# Designing a minibinder against the ribonuclease P protein component of a Gemmatimonadota bacterium

Target: MSERLESFPKEERVRSSDDFSRILRQGRLVRGRNLNAYWCVDASEGAVNRVGVAAGRKLGKAVVRNLLKRRLREAYRRNKRELPCRGIAIILVASRRMIGTSAPEVESDLRQLLSRIEAQSRDDRSPGATSSGGASSPSAP

Starting binder: QLSKEEKELKKAFEAAIYIVRAKHIDTDDDDPNFYKKIASVYKKAAKKYGKDLAFKILLKVLEKKFDKNDFKKLKKILKSYKKELQ

Folding the sequences together gives this model.
Amino acid sequence: MSERLESFPKEERVRSSDDFSRILRQGRLVRGRNLNAYWCVDASEGAVNRVGVAAGRKLGKAVVRNLLKRRLREAYRRNKRELPCRGIAIILVASRRMIGTSAPEVESDLRQLLSRIEAQSRDDRSPGATSSGGASSPSAP
Amino acid sequence: QLSKEEKELKKAFEAAIYIVRAKHIDTDDDDPNFYKKIASVYKKAAKKYGKDLAFKILLKVLEKKFDKNDFKKLKKILKSYKKELQ
Repeated sequence: MSERLESFPKEERVRSSDDFSRILRQGRLVRGRNLNAYWCVDASEGAVNRVGVAAGRKLGKAVVRNLLKRRLREAYRRNKRELPCRGIAIILVASRRMIGTSAPEVESDLRQLLSRIEAQSRDDRSPGATSSGGASSPSAP
Repeated sequence: QLSKEEKELKKAFEAAIYIVRAKHIDTDDDDPNFYKKIASVYKKAAKKYGKDLAFKILLKVLEKKFDKNDFKKLKKILKSYKKELQ
């Protein structure tokens, strides 16, 4: 069971530039210590969550940016269970501070981000709340 | 319910915020002016649509696009910008 929760197949990924742009346009920004996220409710209902990654050009050359993207994908793959909701799309964005941060710390930061997204998505899906109300109540950690 | 004009303004704000966000991702820093850059989308719209309508609609847009703490910071900046306009 844990092996399947660690998979990150193609259908769970944000790959198209149109989807990326839509998430940035419509999504809610949630800021963490070493990474940030933009997330929105995906129109594909009943669907798996879709996650993409980004690393800005100022973080370094392509090899550095690709390493950071790989680290984000791996951290998400290992921690997907922190996001039990369905039907959302997320872009995870590396910050410069991620370069000097250990893998366990990045995973801890990601778990906290995913927990906040989960809580916010539940608020958005409350009975009678078909559109986002914008209220967020991040609980621990 | 949003009127046709309000829906057009909302879409314009979303497009303008997207440009700021895309640029911010590319710079990847703790830009101390990031919130001011987001809030500054207000200024052009306030001249075109009036300060009160632009303020109302932008607050609705920002509340959906930022968490509680960021929204609070943005709202402070917007109140300041609204006071500066005649």

All structures and changes in binding described here were predicted, and none was measured.

## Helix 1 and its neighbors

The first variant was E14Q/F34L/Y35W. Binder F34 had packed on target L29, while E14 and Y35 had grazed target R25 and R31. Against the starting design, our first reference, I'd call this a heavy loser in predicted binding. Q14 packed on target R25, but L34 and W35 made no steady contact, suggesting that helix 2 had lost its foothold.

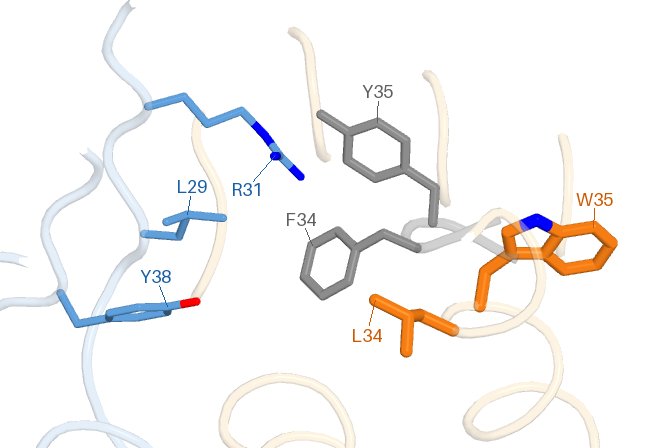
F34L/Y35W near target L29, R31 and Y38, with old side chains gray, new ones orange and target residues blue. Each close-up shows one of several predicted models, with close polar atoms joined by dashes; a bond that most other predictions lack is treated as absent in the text.

In Y18S/T27W, the tyrosine had hydrogen-bonded to target S21 and packed on S21, L24 and R25; T27 had rested on target K58. After these edits, the binder was predicted to bind far more loosely. It could not be placed reliably, perhaps because serine covered too little surface or tryptophan crowded its surroundings.

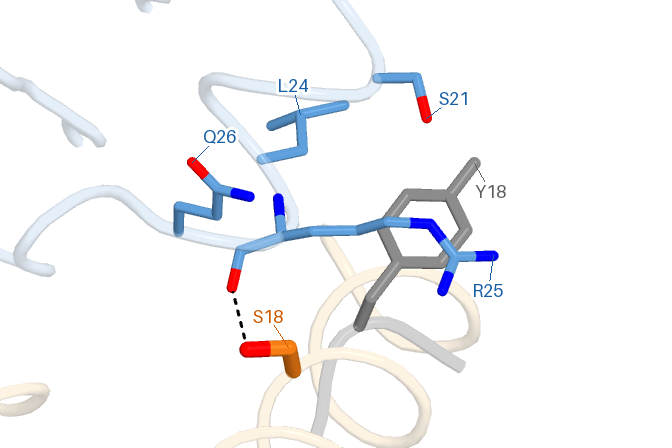
Y18S beside target S21, L24 and R25.

R21L/K64Q replaced an arginine that had hydrogen-bonded to the backbone of target L24 and G27 and packed on L24 and Y38. Binder K64 had made a backbone bond to target R28. Our calculations indicated that the pair strongly disfavored complex formation. Q64 kept its bond, but L21 kept only the Y38 packing. Leucine's side chain cannot donate hydrogen bonds, and binder K65 taking them over apparently did not compensate.

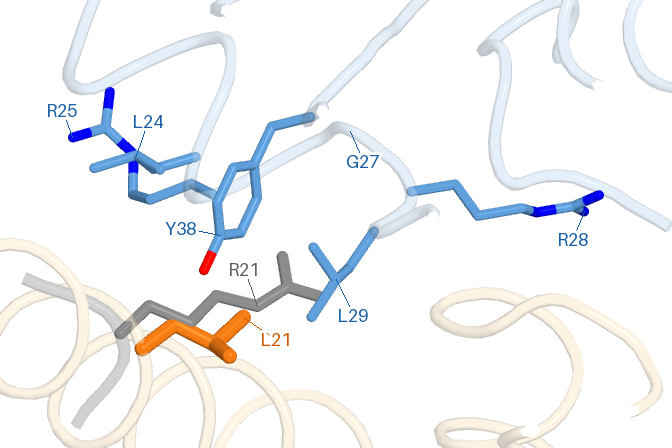
R21L near target L24, G27 and Y38.

In I25K/D28E, the isoleucine had packed on target L24, Y38 and V93, and the aspartate on target R96. This variant was predicted to perform far worse than the reference. No dependable pose emerged, plausibly because lysine brought a charge into a hydrophobic patch.

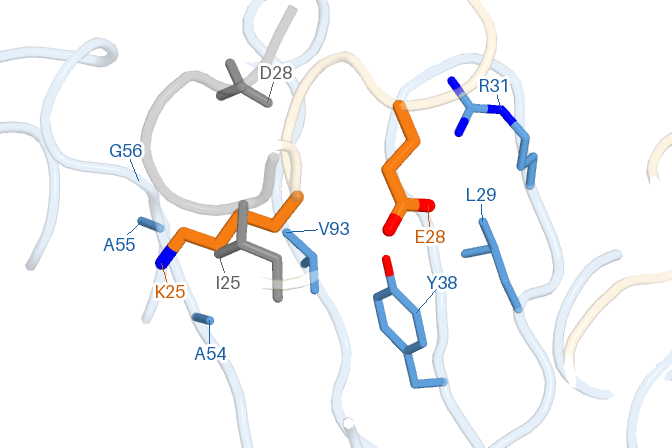
I25K/D28E laid onto the reference pose, near target Y38 and V93.

E14W/D28L/F34W changed residues that had grazed target R25, packed on R96 and packed on L29, respectively. The variant lost heavily on predicted affinity. W14 packed on target R25 and Q26, but L28 left R96, W34 moved to R31, and binder I25 lost target Y38. New packing at the edge seemingly could not repay these disturbances.

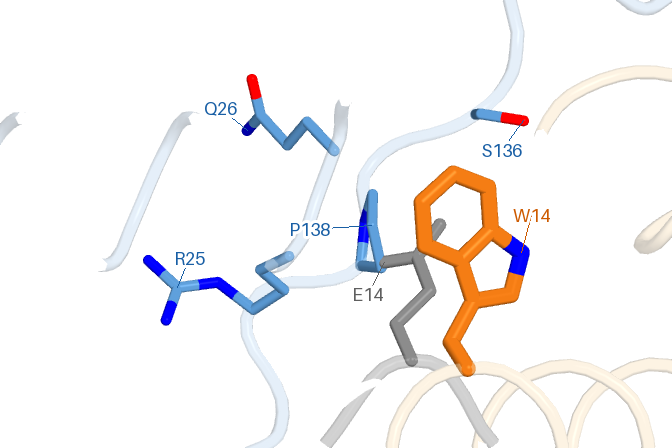
E14W beside target R25 and Q26.

## The loops and the target's strand

Y18W/Y35Q/D67E changed the tyrosine on target S21, L24 and R25, the tyrosine brushing target R31, and an aspartate salt-bridged to target R116. I'd call it a loser in predicted binding. E67 kept the bridge and added target V30 and Q120. W18 kept the packing without the hydrogen bond, and Q35 made no steady contact, so the cost may have come from these two.

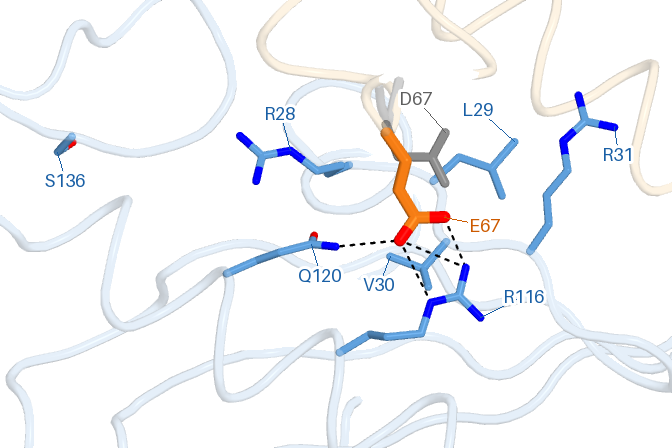
D67E near target V30, R116 and Q120.

In D26N/Y35M/D67N, D26 had paired backbone to backbone with target R57 and K58, Y35 had brushed R31, and D67 had bridged to R116. The edited binder was expected to bind more loosely. N26 kept only the R57 bond, although its neighbors gained backbone bonds, and N67 lost the salt bridge. Removing two negative charges probably suited this basic surface poorly.

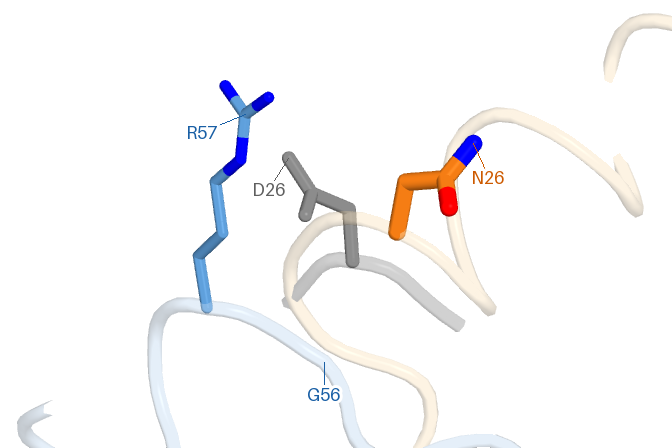
D26N beside target G56 and R57.

D30E/Y35H/D67W altered the salt bridges to target R97 and R116 and the light touch on R31. Calculations indicated that it strongly disfavored complex formation. W67 packed on target V30 and R116 and made a backbone bond with L29, but both bridges vanished and H35 found no steady partner. Bulk seemed a poor substitute for charge pairing.

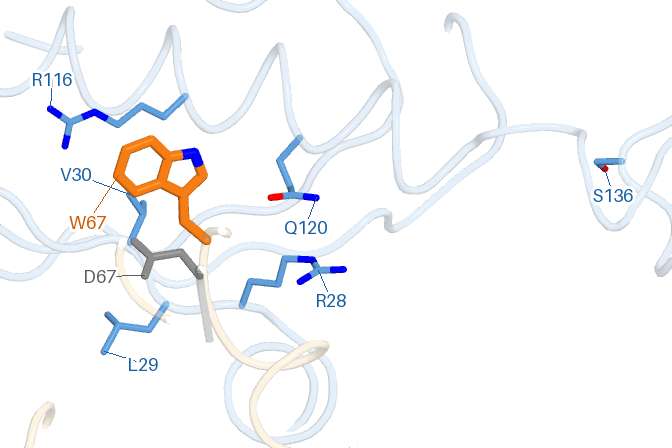
D67W near target L29, V30 and R116.

F34M/F66Y replaced two phenylalanines that had packed on target L29. The variant was expected to perform worse than the reference. Y66 stayed on L29 and gained a backbone bond to target R28, while M34 only skimmed R31. Binder D31 gained a salt bridge as D30 lost one. Uncovering part of L29 was a plausible cost.

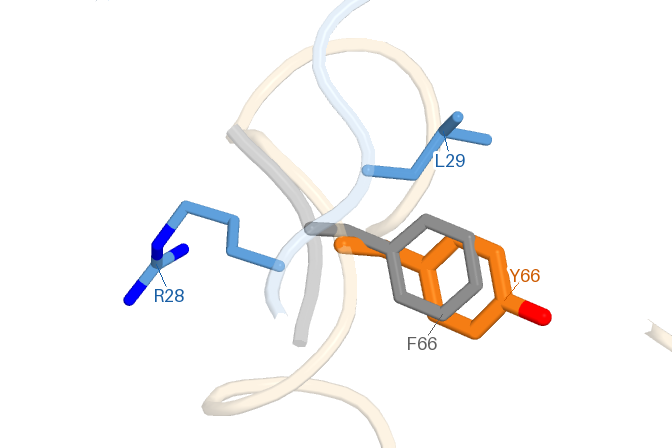
F66Y beside target R28 and L29.

## The rim and the target's helix-to-strand turn

In A22V/E63I/K68A, the first two residues had grazed target L24 and R28, and K68 had no steady partner. The variant roughly tied with the reference on predicted affinity. Contacts remained as sparse as before, suggesting that these positions contributed little.

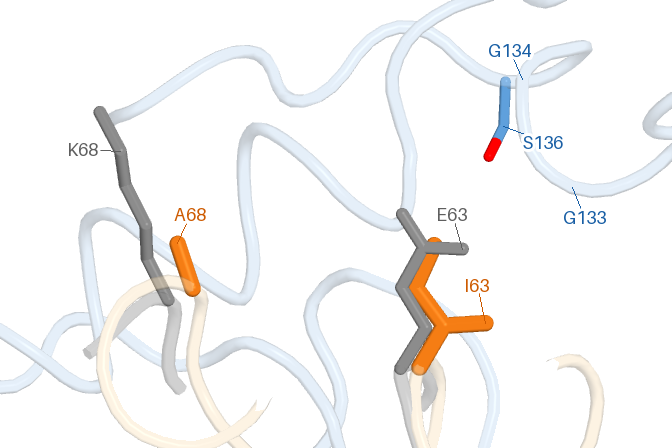
E63I/K68A near target G133, G134 and S136.

R21M/K65Y replaced the arginine bonded to target L24 and G27, and a lysine bonded to the backbone of target R25 and L29. I'd call it a heavy loser in modelled binding. Its placement was uncertain, perhaps because both positively charged donors facing this turn had gone.

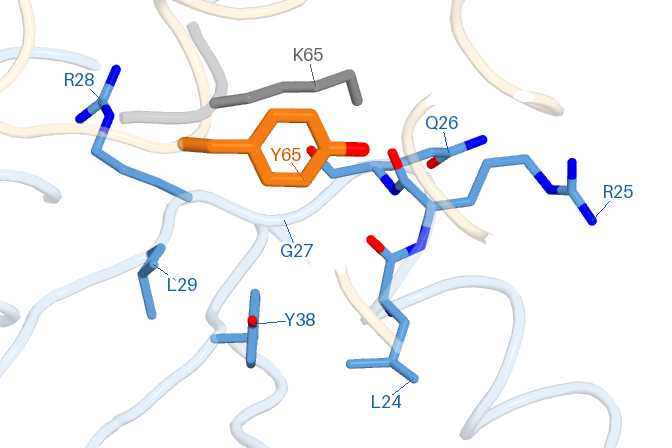
K65Y laid onto the reference pose, near target R25, G27 and L29.

Y18T/R21E/D26Y changed three helix 1 residues, which had contacted target S21 to R25, the G27 turn, and R57 and K58. Afterward, the binder was predicted to bind much more loosely. No reliable pose was found. Glutamate facing backbone carbonyls was one plausible problem among the three edits.

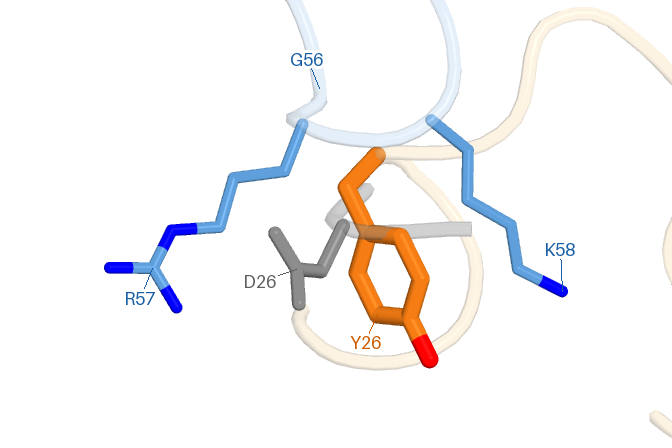
D26Y laid onto the reference pose, near target G56, R57 and K58.

In Y18M/D31P, the tyrosine had packed on target S21, L24 and R25 and bonded to S21, while D31 had no steady contact. Calculations indicated that the pair favored complex formation, and it became the reference. M18 kept the packing, suggesting that the hydrogen bond was dispensable. P31 packed on target R31 and may have stiffened the start of helix 2. Binder D67 gained a bond to target Q120, while D30 lost its bridge to R97. Neither edit was tested alone.

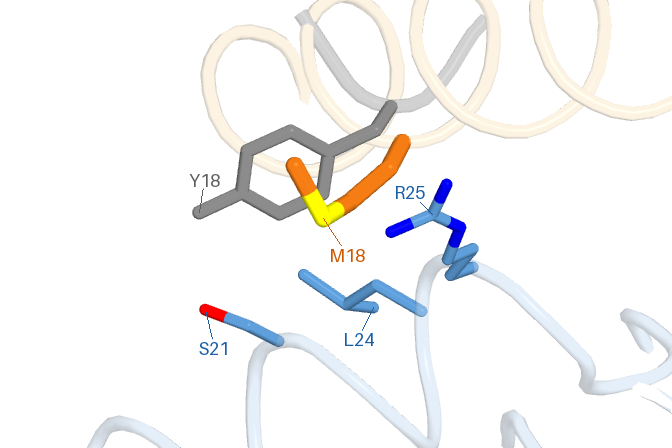
Y18M beside target S21, L24 and R25.

R21Q/D28E/K65L changed both donors at the target's turn, plus D28, which in this reference packed on target L59 and S95 and bonded to the R96 backbone. The variant was predicted to perform far worse. It had no trustworthy pose, consistent with the earlier joint replacement of binder R21 and K65.

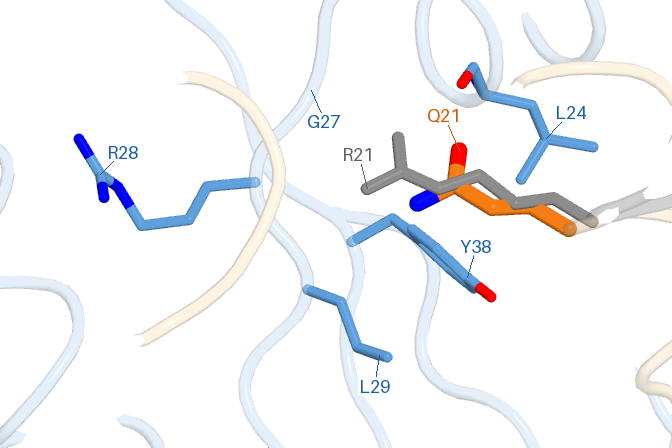
R21Q laid onto the reference pose, near target L24, G27 and Y38.

## The flanks and center of the interface

In D26E/K51L/D67E, D26 had bonded to the backbone of target R57 and K58, K51 had no steady contact, and D67 had engaged target R116 and Q120. The variant won on predicted affinity and became the reference. E26 kept its bonds, L51 stayed off the target, and E67 added packing on target V30. Glutamate's extra reach with the same charge may have helped, though D67E had also appeared in a variant predicted to be weaker and could not be credited alone.

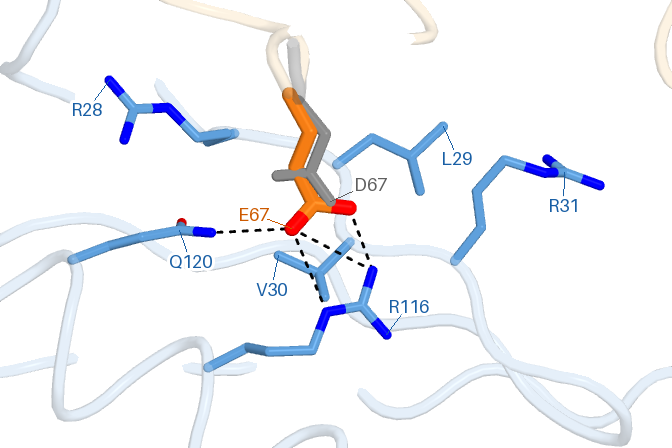
D67E near target V30, R116 and Q120.

P31E/Y35K/E67S changed both residues beside target R31 and the glutamate on target V30, R116 and Q120. I'd call it a heavy loser in predicted binding. S67, short and uncharged, lost all three partners. E31 only brushed R31, K35 made no steady contact, and binder F34 left target L29, so several losses probably added up.

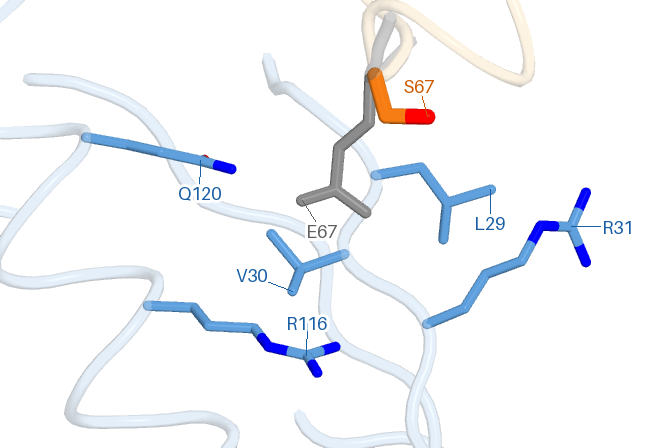
E67S near target V30, R116 and Q120.

In F34E/E63Y, the phenylalanine had packed on target L29 and the glutamate had grazed target R28. The edited binder was predicted to bind more loosely. Y63 reached S137 and A140 in the target's tail, but E34 only skimmed L29, and binder E26 and K65 each lost a hydrogen bond. Contacts with a probably flexible tail seemed poor compensation.

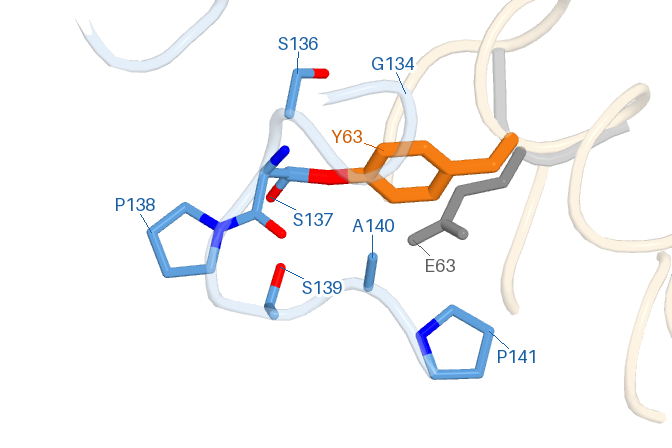
E63Y near target S137 and A140.

Q1H/R21S/I77L changed two residues without steady target contact and the arginine on target L24, G27 and Y38. Calculations indicated that it disfavored complex formation. H1 and L77 stayed off the target, and S21 of the binder kept only the Y38 packing. Binder K65 again took over the backbone bonds, so losing arginine was the likeliest cause.

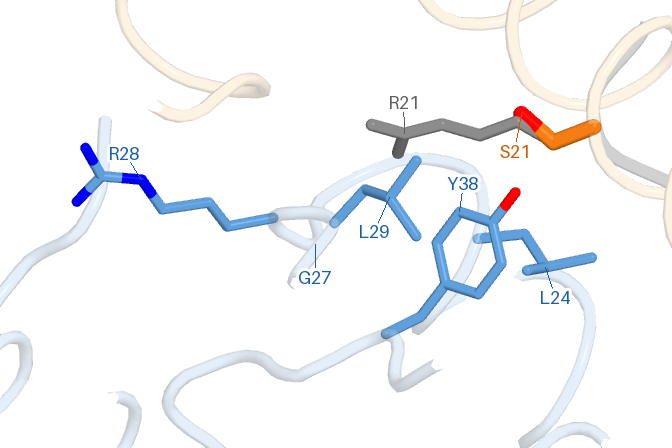
R21S near target L24, G27 and Y38.

## What the target wants

The best design carried Y18M/D26E/D31P/K51L/D67E. It had a confidently modelled interface and was predicted to bind better than the start.

Final binder: QLSKEEKELKKAFEAAIMIVRAKHIETDDDPPNFYKKIASVYKKAAKKYGLDLAFKILLKVLEKKFEKNDFKKLKKILKSYKKELQ

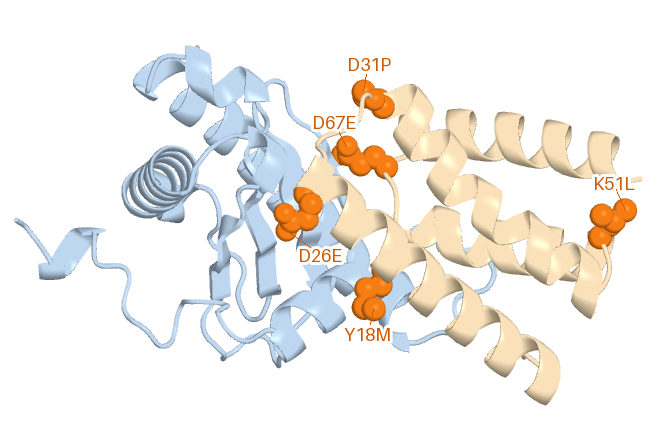
The final complex, with the target pale blue, the binder pale orange and side chains changed from the start as orange spheres.

The predictions favored a hydrophobic center: binder M18 along target S21, L24 and R25, I25 on target L24, Y38 and V93, and F34 and F66 on target L29. They also favored long, positively charged donors, binder R21 and K65, facing the backbone of the target's turn. Around this center they favored acids on basic flanks: binder E26 beside target R57 and K58, D28 on R96, and E67 on V30, R116 and Q120. Binder P31 added packing on target R31.

The predictions argued against small polar residues at binder position 18, charge at 25 or 34, and a neutral residue at 67. Every variant replacing binder R21, D28, F34, Y35 or K65 was predicted to bind worse, although Y35's faint contact did little to explain this. Because edits always came in groups, these preferences remained inferences.